The target is a VapC family toxin from a type II toxin-antitoxin system of an unclassified Nostoc.

Target sequence: MKQRVIIDTGPLVAFINRREHLHAWVINTLATIEQPLLTCEAVIVETCFLLRNIYGGQETVMSLVDEGKILISMCLSEEVAVIKELLRQYQSVPM

Starting nanobody, numbered sequentially along the chain, as is the target: QVQLVESGGGLVQTGGSLRLSCAASGRTDDINTMGWFRQAPGKEREFVSSIDIVQLLIFYANSVKGRFTISRDNAKNTVYLQMNSLKAEDTAVYYCAASRDVTAATREPRFYEYWGQGTQVTVSS

Here is the predicted structure of the unmutated complex.
């Protein structure tokens, strides 16, 4: 069974722009991940900005959303409790 | 440095089916998008379908949607086009194409770096 994943801006840009140094890694990783990929609106907007000089890049992002391959299912207001707990954990990690 | 070889074309009656194959050979390790274009006599080459390496971006021209299915076998570097419910207007030379870019799935032939020689599909009544 493939795992469901929250995708961030970096991997999404690297998927679309083959000149990214992590492009090959992202391709291999995505082959193991269950669709749809989950994300938030802020990631989509940032990705489109970073792809503004890649011909077809912004259209590719929109196609992934339109075809249901990426699902915009998260927003910051719904994630605040999770984010606050993660921030607390990293502040207090003793090494 | 990449060669694309189509097969499976031929003569078929209206309503029939054909399955096209396109095998990529040579330096194939960075090919991402593979797809099909077709050209009927006296017409410009038109997009038919495309599929990327991880199968997230699968597209069809509106004229073939629901009748044609694209698939790929990455272990064999081969893309397939299953053509069902064929019509006379599907008569054309079908070209396999490949690109190193994911964005080539935006259907523009200029972004496909590699092309096959084409295979004839003829649909008769």
């Amino acid at each position: 069974m493939k795992q469901r994943v929250i995708i961030d801006t970096g991997p999404l840009v690297a998927f679309i722009n083959r000149r990214e140094h992590l492009h090959a890694w992202v391709i291999n990783t995505l082959a193991t991940i269950e669709q749809p990929l989950l994300t938030c609106e802020a990631v989509i907007v940032e990705t489109c900005f970073l792809l503004r000089n890649i011909y077809g890049g912004q259209e590719t992002v929109m196609s992934l959303v339109d075809e249901g391959k990426i699902l915009i299912s998260m927003c910051l207001s719904e994630e605040v409790a999770v984010i606050k707990e993660l921030l607390r954990q990293y502040q207090s990690v003793p090494m | 440095q990449v060669q694309l070889v189509e097969s499976g074309g031929g003569l078929v009656q209206t309503g029939g089916s054909l399955r096209l194959s396109c095998a990529a050979s040579g330096r194939t390790d960075d090919i991402n998008t593979m797809g099909w274009f077709r050209q009927a006599p006296g017409k410009e080459r038109e997009f038919v379908s495309s599929i990327d390496i991880v199968q997230l971006l699968i597209f069809y021209a509106n004229s073939v949607k629901g009748r044609f299915t694209i698939s790929r076998d990455n272990a064999k570097n081969t893309v397939y086009l299953q053509m069902n419910s064929l019509k006379a207007e599907d008569t054309a030379v079908y070209y396999c194409a490949a690109s190193r870019d994911v964005t080539a799935a935006t259907r523009e032939p200029r972004f496909y770096e590699y092309w096959g020689q084409g295979t004839q599909v003829t649909v008769s009544s």

All structures here are models, and the effects on binding are estimates that no experiment has tested.

What does Thr103Glu + Glu113Tyr do in CDR3 of the starting nanobody, our first template? The variant is predicted to bind worse and is set aside. Thr103 rests against Gly56 in a target loop, whereas Glu103 only grazes the target's Ile54, Tyr55 and Thr60. Tyr113 adds just a brush with target Arg18, and binder Arg110 loses its hydrogen bond to target Tyr55. A carboxylate may suit this uncharged spot poorly, though either edit could be responsible.

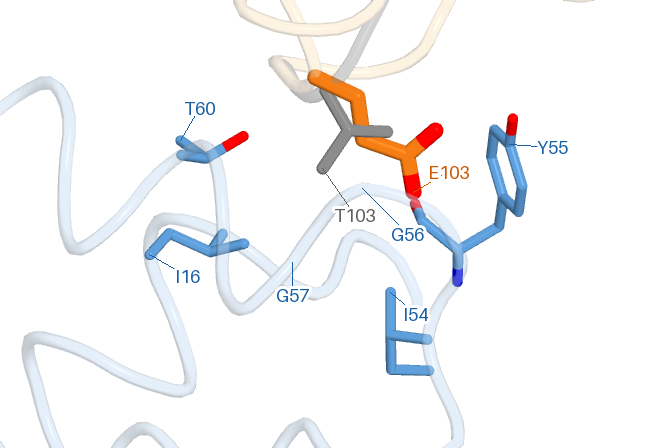
Thr103Glu near target Ile54, Tyr55, Gly56 and Thr60, with the old side chain gray, the new one orange and target residues blue. In every panel, a dashed line is a polar contact in that particular model; the discussion ignores those that don't recur across predictions.

How does Thr103Ile fare on its own? Computed binding stays about level, and the template is kept. Isoleucine lies against target Gly56 just as threonine does. Both branch at the beta carbon, so this position seems able to do without the hydroxyl when the shape is similar.

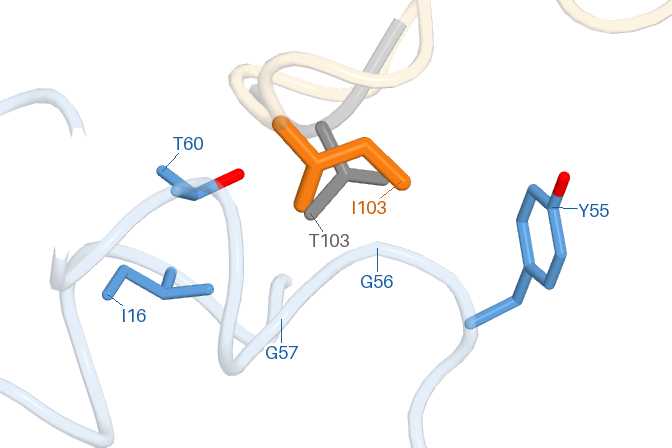
Thr103Ile beside target Ile16, Tyr55, Gly56 and Thr60.

What about Val54Ile, in CDR2? This variant roughly ties with the template in silico and is not adopted. Val54 sits on a hydrophobic, helical patch of the target made of Phe15, Ile27 and Ala31. The longer isoleucine trades Ile27 for Leu30, while binder Ala104 and Ala105 pick up contacts with target Glu59 and Tyr55. The patch appears to accept either aliphatic residue.

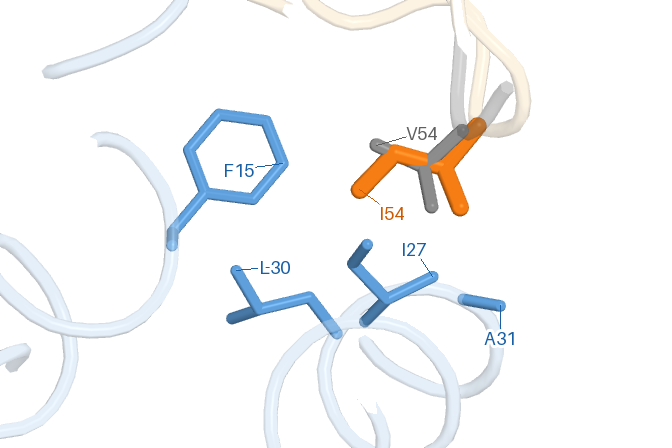
Val54Ile among target Phe15, Ile27, Leu30 and Ala31.

How does CDR2 take Ile53Leu + Leu56Val? Computed binding goes down, so the template stays. Ile53 leans on target Ile27, but Leu53 finds no lasting partner. Leu56 spans the target's Phe15 and Gln35, while the shorter valine contacts Ala31 instead, and binder Val102 also comes away from Phe15. Both edits preserve hydrophobicity, which suggests that reach and branching matter here too.

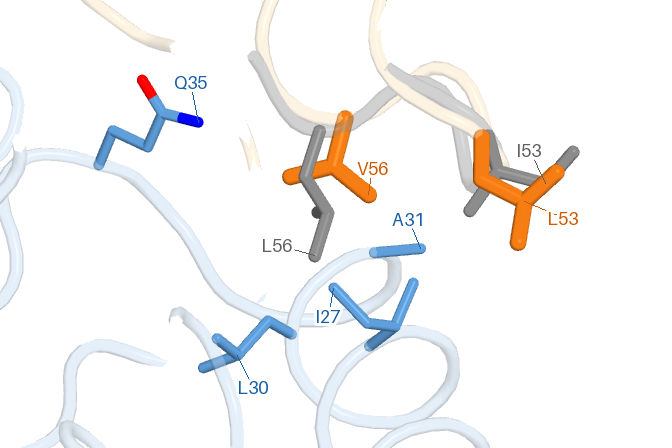
Leu56Val and Ile53Leu near target Ile27, Leu30, Ala31 and Gln35, with the old binder laid onto the new pose.

What follows from Asp52Tyr, also in CDR2? The variant is inferior by the score and is dropped. Asp52 only skims target Phe15, and the tyrosine makes no stable contact at all. Meanwhile, binder Ile53 loses target Ile27 and binder Leu57 loses target Thr60. The bulky ring probably disturbs the loop that presents these neighbors.

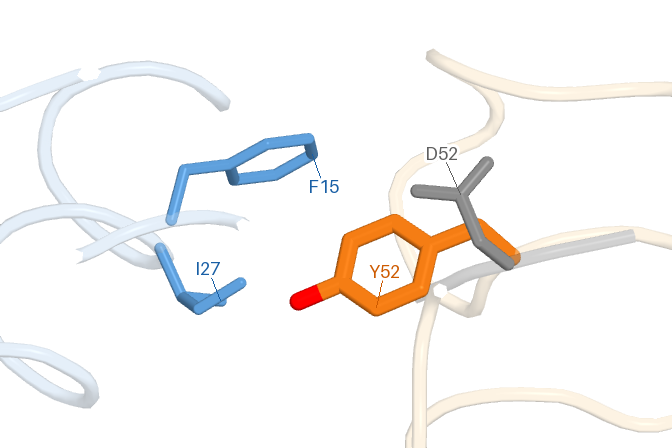
Asp52Tyr with target Phe15 and Ile27.

What is the effect of Gln55Ser + Thr106Ile, in CDR2 and CDR3 respectively? The pair is predicted to bind far worse and is not kept. In the template, Gln55 lightly touches the target's Gln35 and Lys69, and Thr106 lightly touches its Gly56. The variant cannot be placed reliably on the target, and such faint starting contacts do not explain so large a loss.

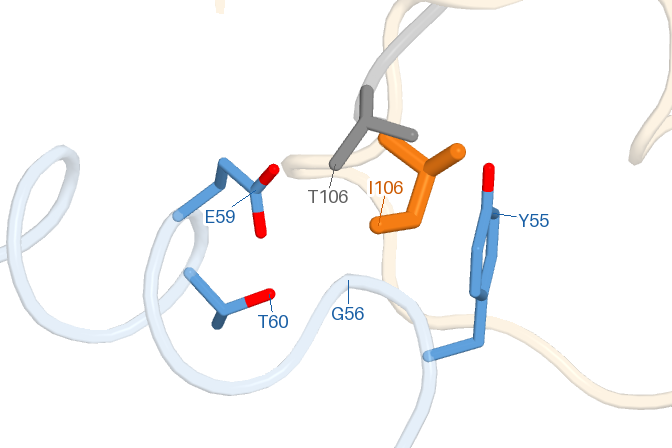
Thr106Ile near target Tyr55, Gly56, Glu59 and Thr60.

How does Leu57Gln in CDR2 + Glu113Phe in CDR3 compare? It underperforms in silico, leaving the template in place. Gln57 keeps leucine's contacts with target Thr60 and Leu64 but gives up Phe15, and residue 113 stays clear of the target in both forms. New hydrogen bonds, from binder Asn32 to target His23 and from binder Thr103 to the backbone of target Tyr55, do not compensate. A polar amide may be a poor match for the nonpolar surface under position 57, although this edit is not tested alone.

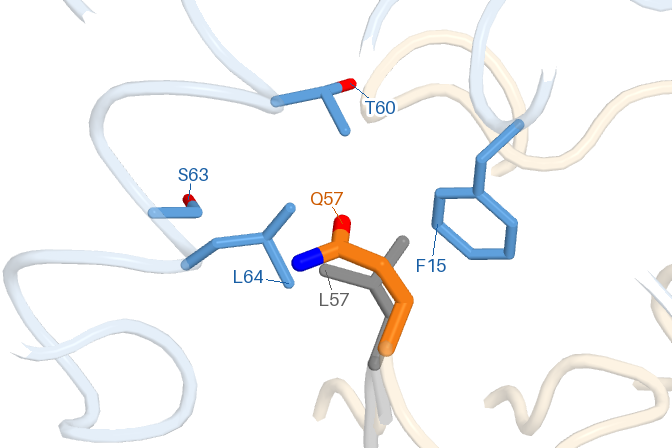
Leu57Gln with target Phe15, Thr60, Ser63 and Leu64.

What happens with Leu57Arg in CDR2 + Arg100Lys in CDR3? Computed binding falls steeply, and the variant is discarded. No dependable pose emerges, so only the old contacts offer clues. Arginine would bring a charge to where Leu57 meets target Phe15, Thr60 and Leu64. Lysine would keep the positive charge that Arg100 holds near target Arg18, but lose the flat guanidinium group. Burying a charge at 57 is a plausible cause, though the edits cannot be separated.

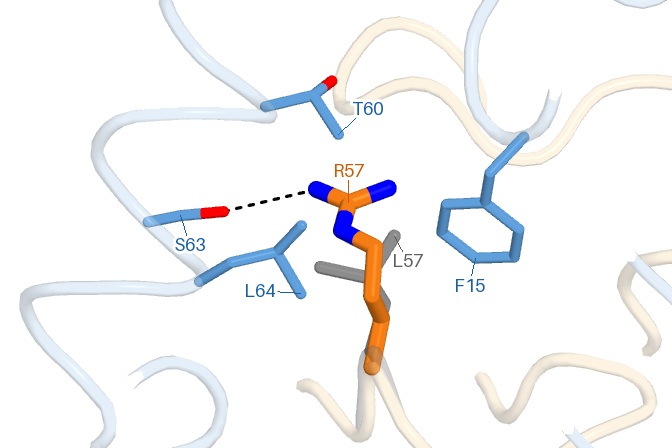
Leu57Arg beside target Phe15, Thr60, Ser63 and Leu64.

Where does Asn32His in CDR1 + Thr103Trp in CDR3 land? This variant is predicted to bind worse, so the template is unchanged. His32 turns a glancing contact with target His23 into a hydrogen bond. Trp103 leaves target Gly56 for Ile54 and Tyr55, and binder Ala105 also reaches that tyrosine. These gains do not account for the result, but the large indole may fit less comfortably than a compact side chain.

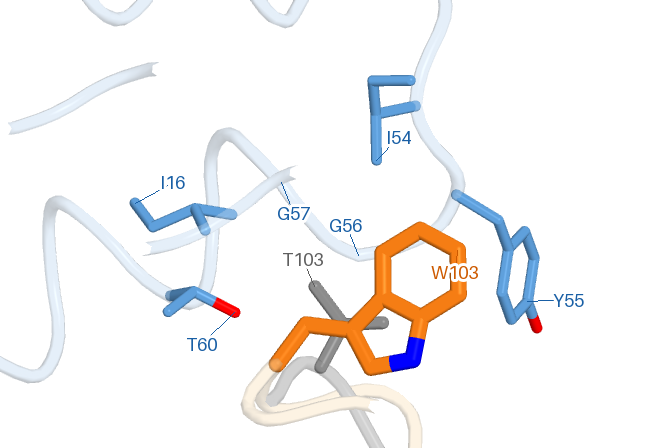
Thr103Trp near target Ile16, Ile54, Tyr55 and Gly56.

What does Phe111Met do in CDR3? The variant outperforms the template in silico and replaces it. Methionine packs against target Tyr55 as phenylalanine did, and binder Ala104 and Ala105 gain contacts with target Glu59 and Tyr55. A flexible side chain may let the loop settle closer. However, the same alanine contacts appeared with Val54Ile without a benefit, so they are at most part of the explanation.

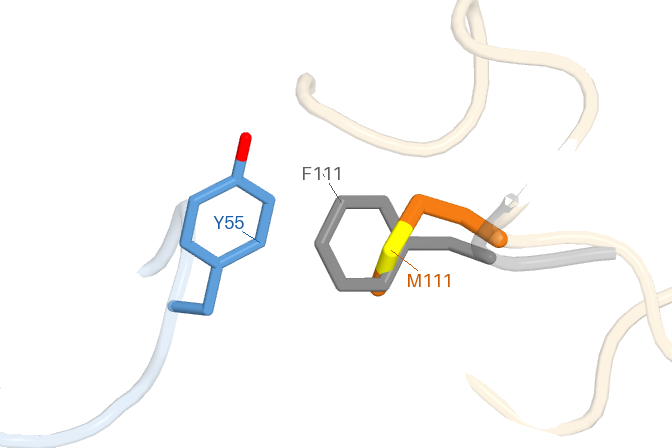
Phe111Met beside target Tyr55.

How does this new template respond to Ala105Gly in CDR3? Computed binding goes down, and the alanine is retained. Its methyl group touches target Tyr55, while glycine holds no steady contact. Next door, binder Ala104 loses both its packing against target Glu59 and its backbone hydrogen bond to target Thr60. Glycine's extra freedom probably loosens this stretch of the loop.

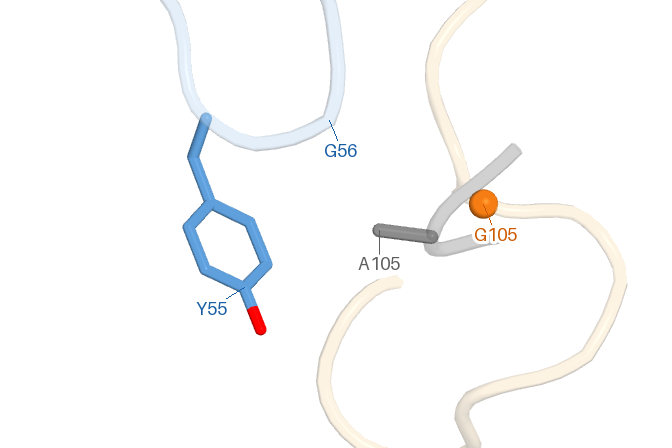
Ala105Gly near target Tyr55 and Gly56.

What comes of Leu56Tyr in CDR2 + Thr103Asn in CDR3? The variant is far inferior by the score and is not carried forward. Leu56 contacts the target's Phe15, Gln35 and Lys69. Tyr56 gives up Lys69, adds Leu30, Ala31 and Leu37, and hydrogen bonds to the backbone of target Ile33. Asn103 moves from target Gly56 to make hydrogen bonds with the backbone of Phe15 and Ile16. But the whole pose shifts, pulling binder Val54 off target Phe15 and binder Leu57 off target Thr60. The new contacts seem to come at the expense of the original fit.

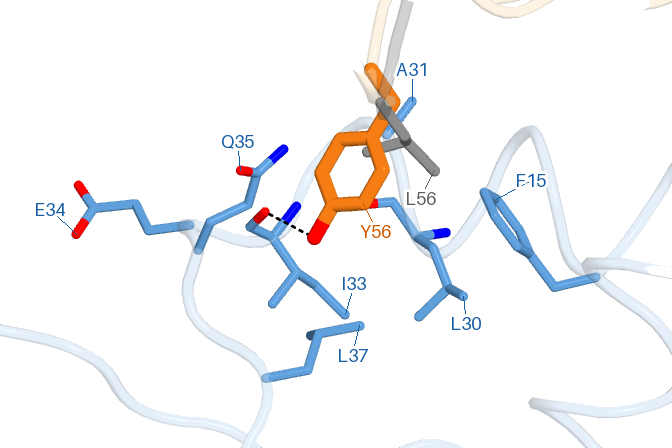
Leu56Tyr among target Phe15, Leu30, Ala31, Ile33, Gln35 and Leu37, with the old binder laid onto the new pose.

How does Val54Asp in CDR2 + Thr103Asp in CDR3 turn out? It underperforms by a wide margin in silico, and the template stands. The model finds no convincing placement for the variant. In the template, Val54 nestles among target Phe15, Ile27, Leu30 and Ala31, and Thr103 lies against target Gly56. Both edits put a carboxylate, which is costly to strip of water, against an uncharged surface, so either could be to blame.

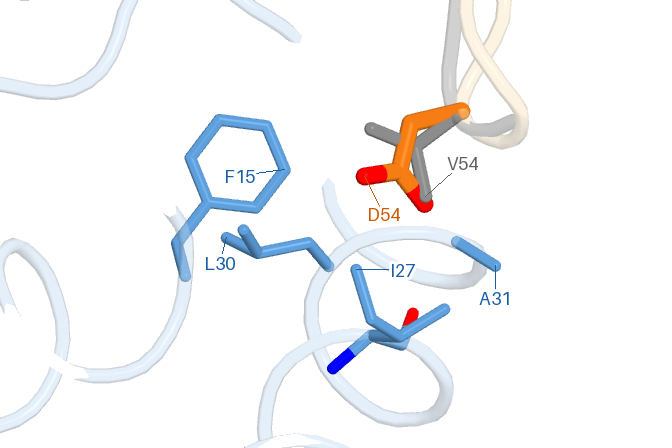
Val54Asp among target Phe15, Ile27, Leu30 and Ala31, with the variant laid onto the earlier design's pose.

What about Arg100Glu + Ala104Pro, both in CDR3? The pair is predicted to bind much worse and is set aside. Again the pose is too uncertain to read. Glutamate might be expected to attract target Arg18, but it removes the arginine that packs there. Ala104 lies on target Glu59 and Thr60 and hydrogen bonds to Thr60 through its backbone. Proline lacks an amide hydrogen and restricts the backbone, so it could upset that arrangement and mask any benefit from the charge reversal.

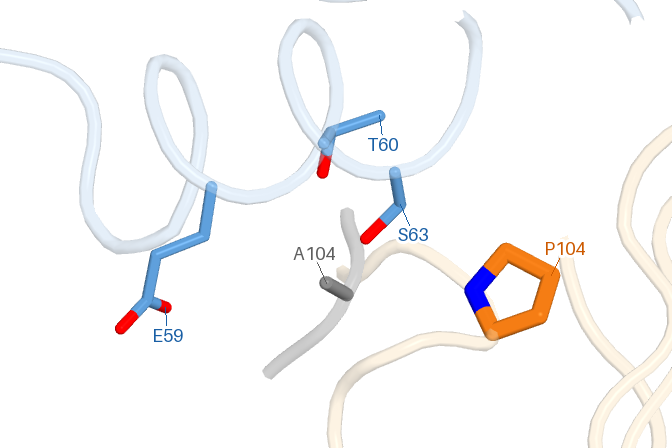
Ala104Pro near target Glu59, Thr60 and Ser63, with the variant laid onto the earlier design's pose.

How does Gln55Glu in CDR2 + Arg107Lys in CDR3 perform? Computed binding goes up, and both edits enter the template. The contacts do not show why. Gln55 has a backbone hydrogen bond to target Gln35, whereas Glu55 only brushes Gln35 and Lys69. Neither residue at 107 contacts the target steadily, and binder Ala105 slips off target Tyr55. Longer-range attraction between Glu55 and target Lys69 is one possibility, but neither edit can claim the credit.

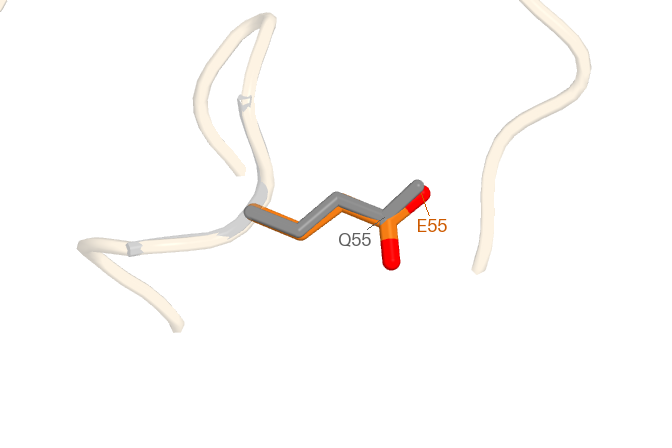
Gln55Glu, with no target residue close enough to be drawn.

What does Leu57Val in CDR2 + Met111Phe in CDR3 bring? The variant is superior by the score and becomes the template. Leu57 by now contacts target Thr60 and Leu64, and valine trades Leu64 for a renewed contact with Phe15. The restored Phe111 still rests on target Tyr55. Binder Thr103 gains packing on target Ile16 and Gly56, and Ala105 returns to Tyr55, while binder Ile53 and Ala104 lose packing on target Ile27 and Thr60, respectively. The smaller valine may let both loops seat differently. Since methionine was favored at 111 earlier, the preference there may depend on the surrounding residues.

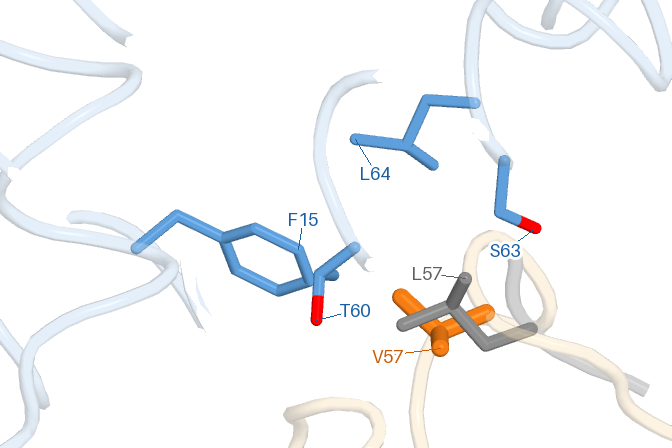
Leu57Val with target Phe15, Thr60, Ser63 and Leu64.

The best design overall carries Gln55Glu + Leu57Val + Arg107Lys. It is predicted to bind far better than the starting nanobody, and its interface is modeled with confidence.

Final sequence: QVQLVESGGGLVQTGGSLRLSCAASGRTDDINTMGWFRQAPGKEREFVSSIDIVELVIFYANSVKGRFTISRDNAKNTVYLQMNSLKAEDTAVYYCAASRDVTAATKEPRFYEYWGQGTQVTVSS

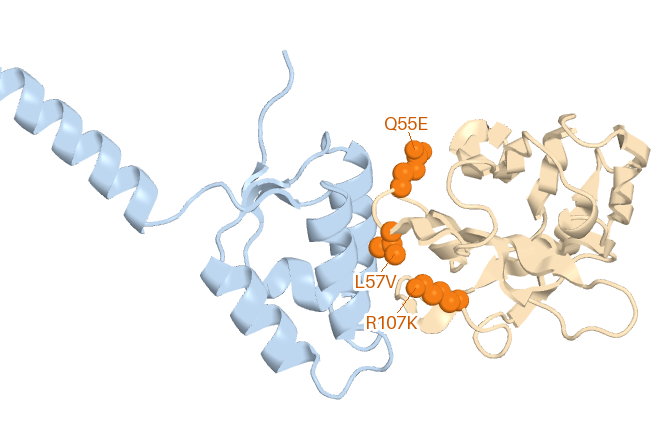
The final complex, with the target pale blue, the binder pale orange and side chains that differ from the start shown as orange spheres.

The predictions favor a binder that covers target Phe15 and its hydrophobic neighbors with aliphatic side chains: valine or isoleucine at 54, leucine at 56, valine at 57 and valine at 102. They also favor compact residues along the target's Gly56, Glu59 and Thr60, namely threonine or isoleucine at binder position 103 and alanine at 104 and 105. Target Tyr55 takes a nonpolar partner at 111, either phenylalanine or methionine, and a hydrogen bond from binder Glu108.

Charged residues appear to belong around this core. In the final model, binder Glu55 makes backbone hydrogen bonds to target Gln35 and Lys69, binder Lys107 forms a salt bridge with target Glu59, and binder Arg100 still packs against target Arg18 despite their like charges.

The predictions disfavor tyrosine at binder position 52 and glycine at 105. On the weaker evidence of paired edits, they also argue against charge at 54, 57 or 103, large rings at 56 or 103, proline at 104, and extra contacts that come with a shift of the whole pose.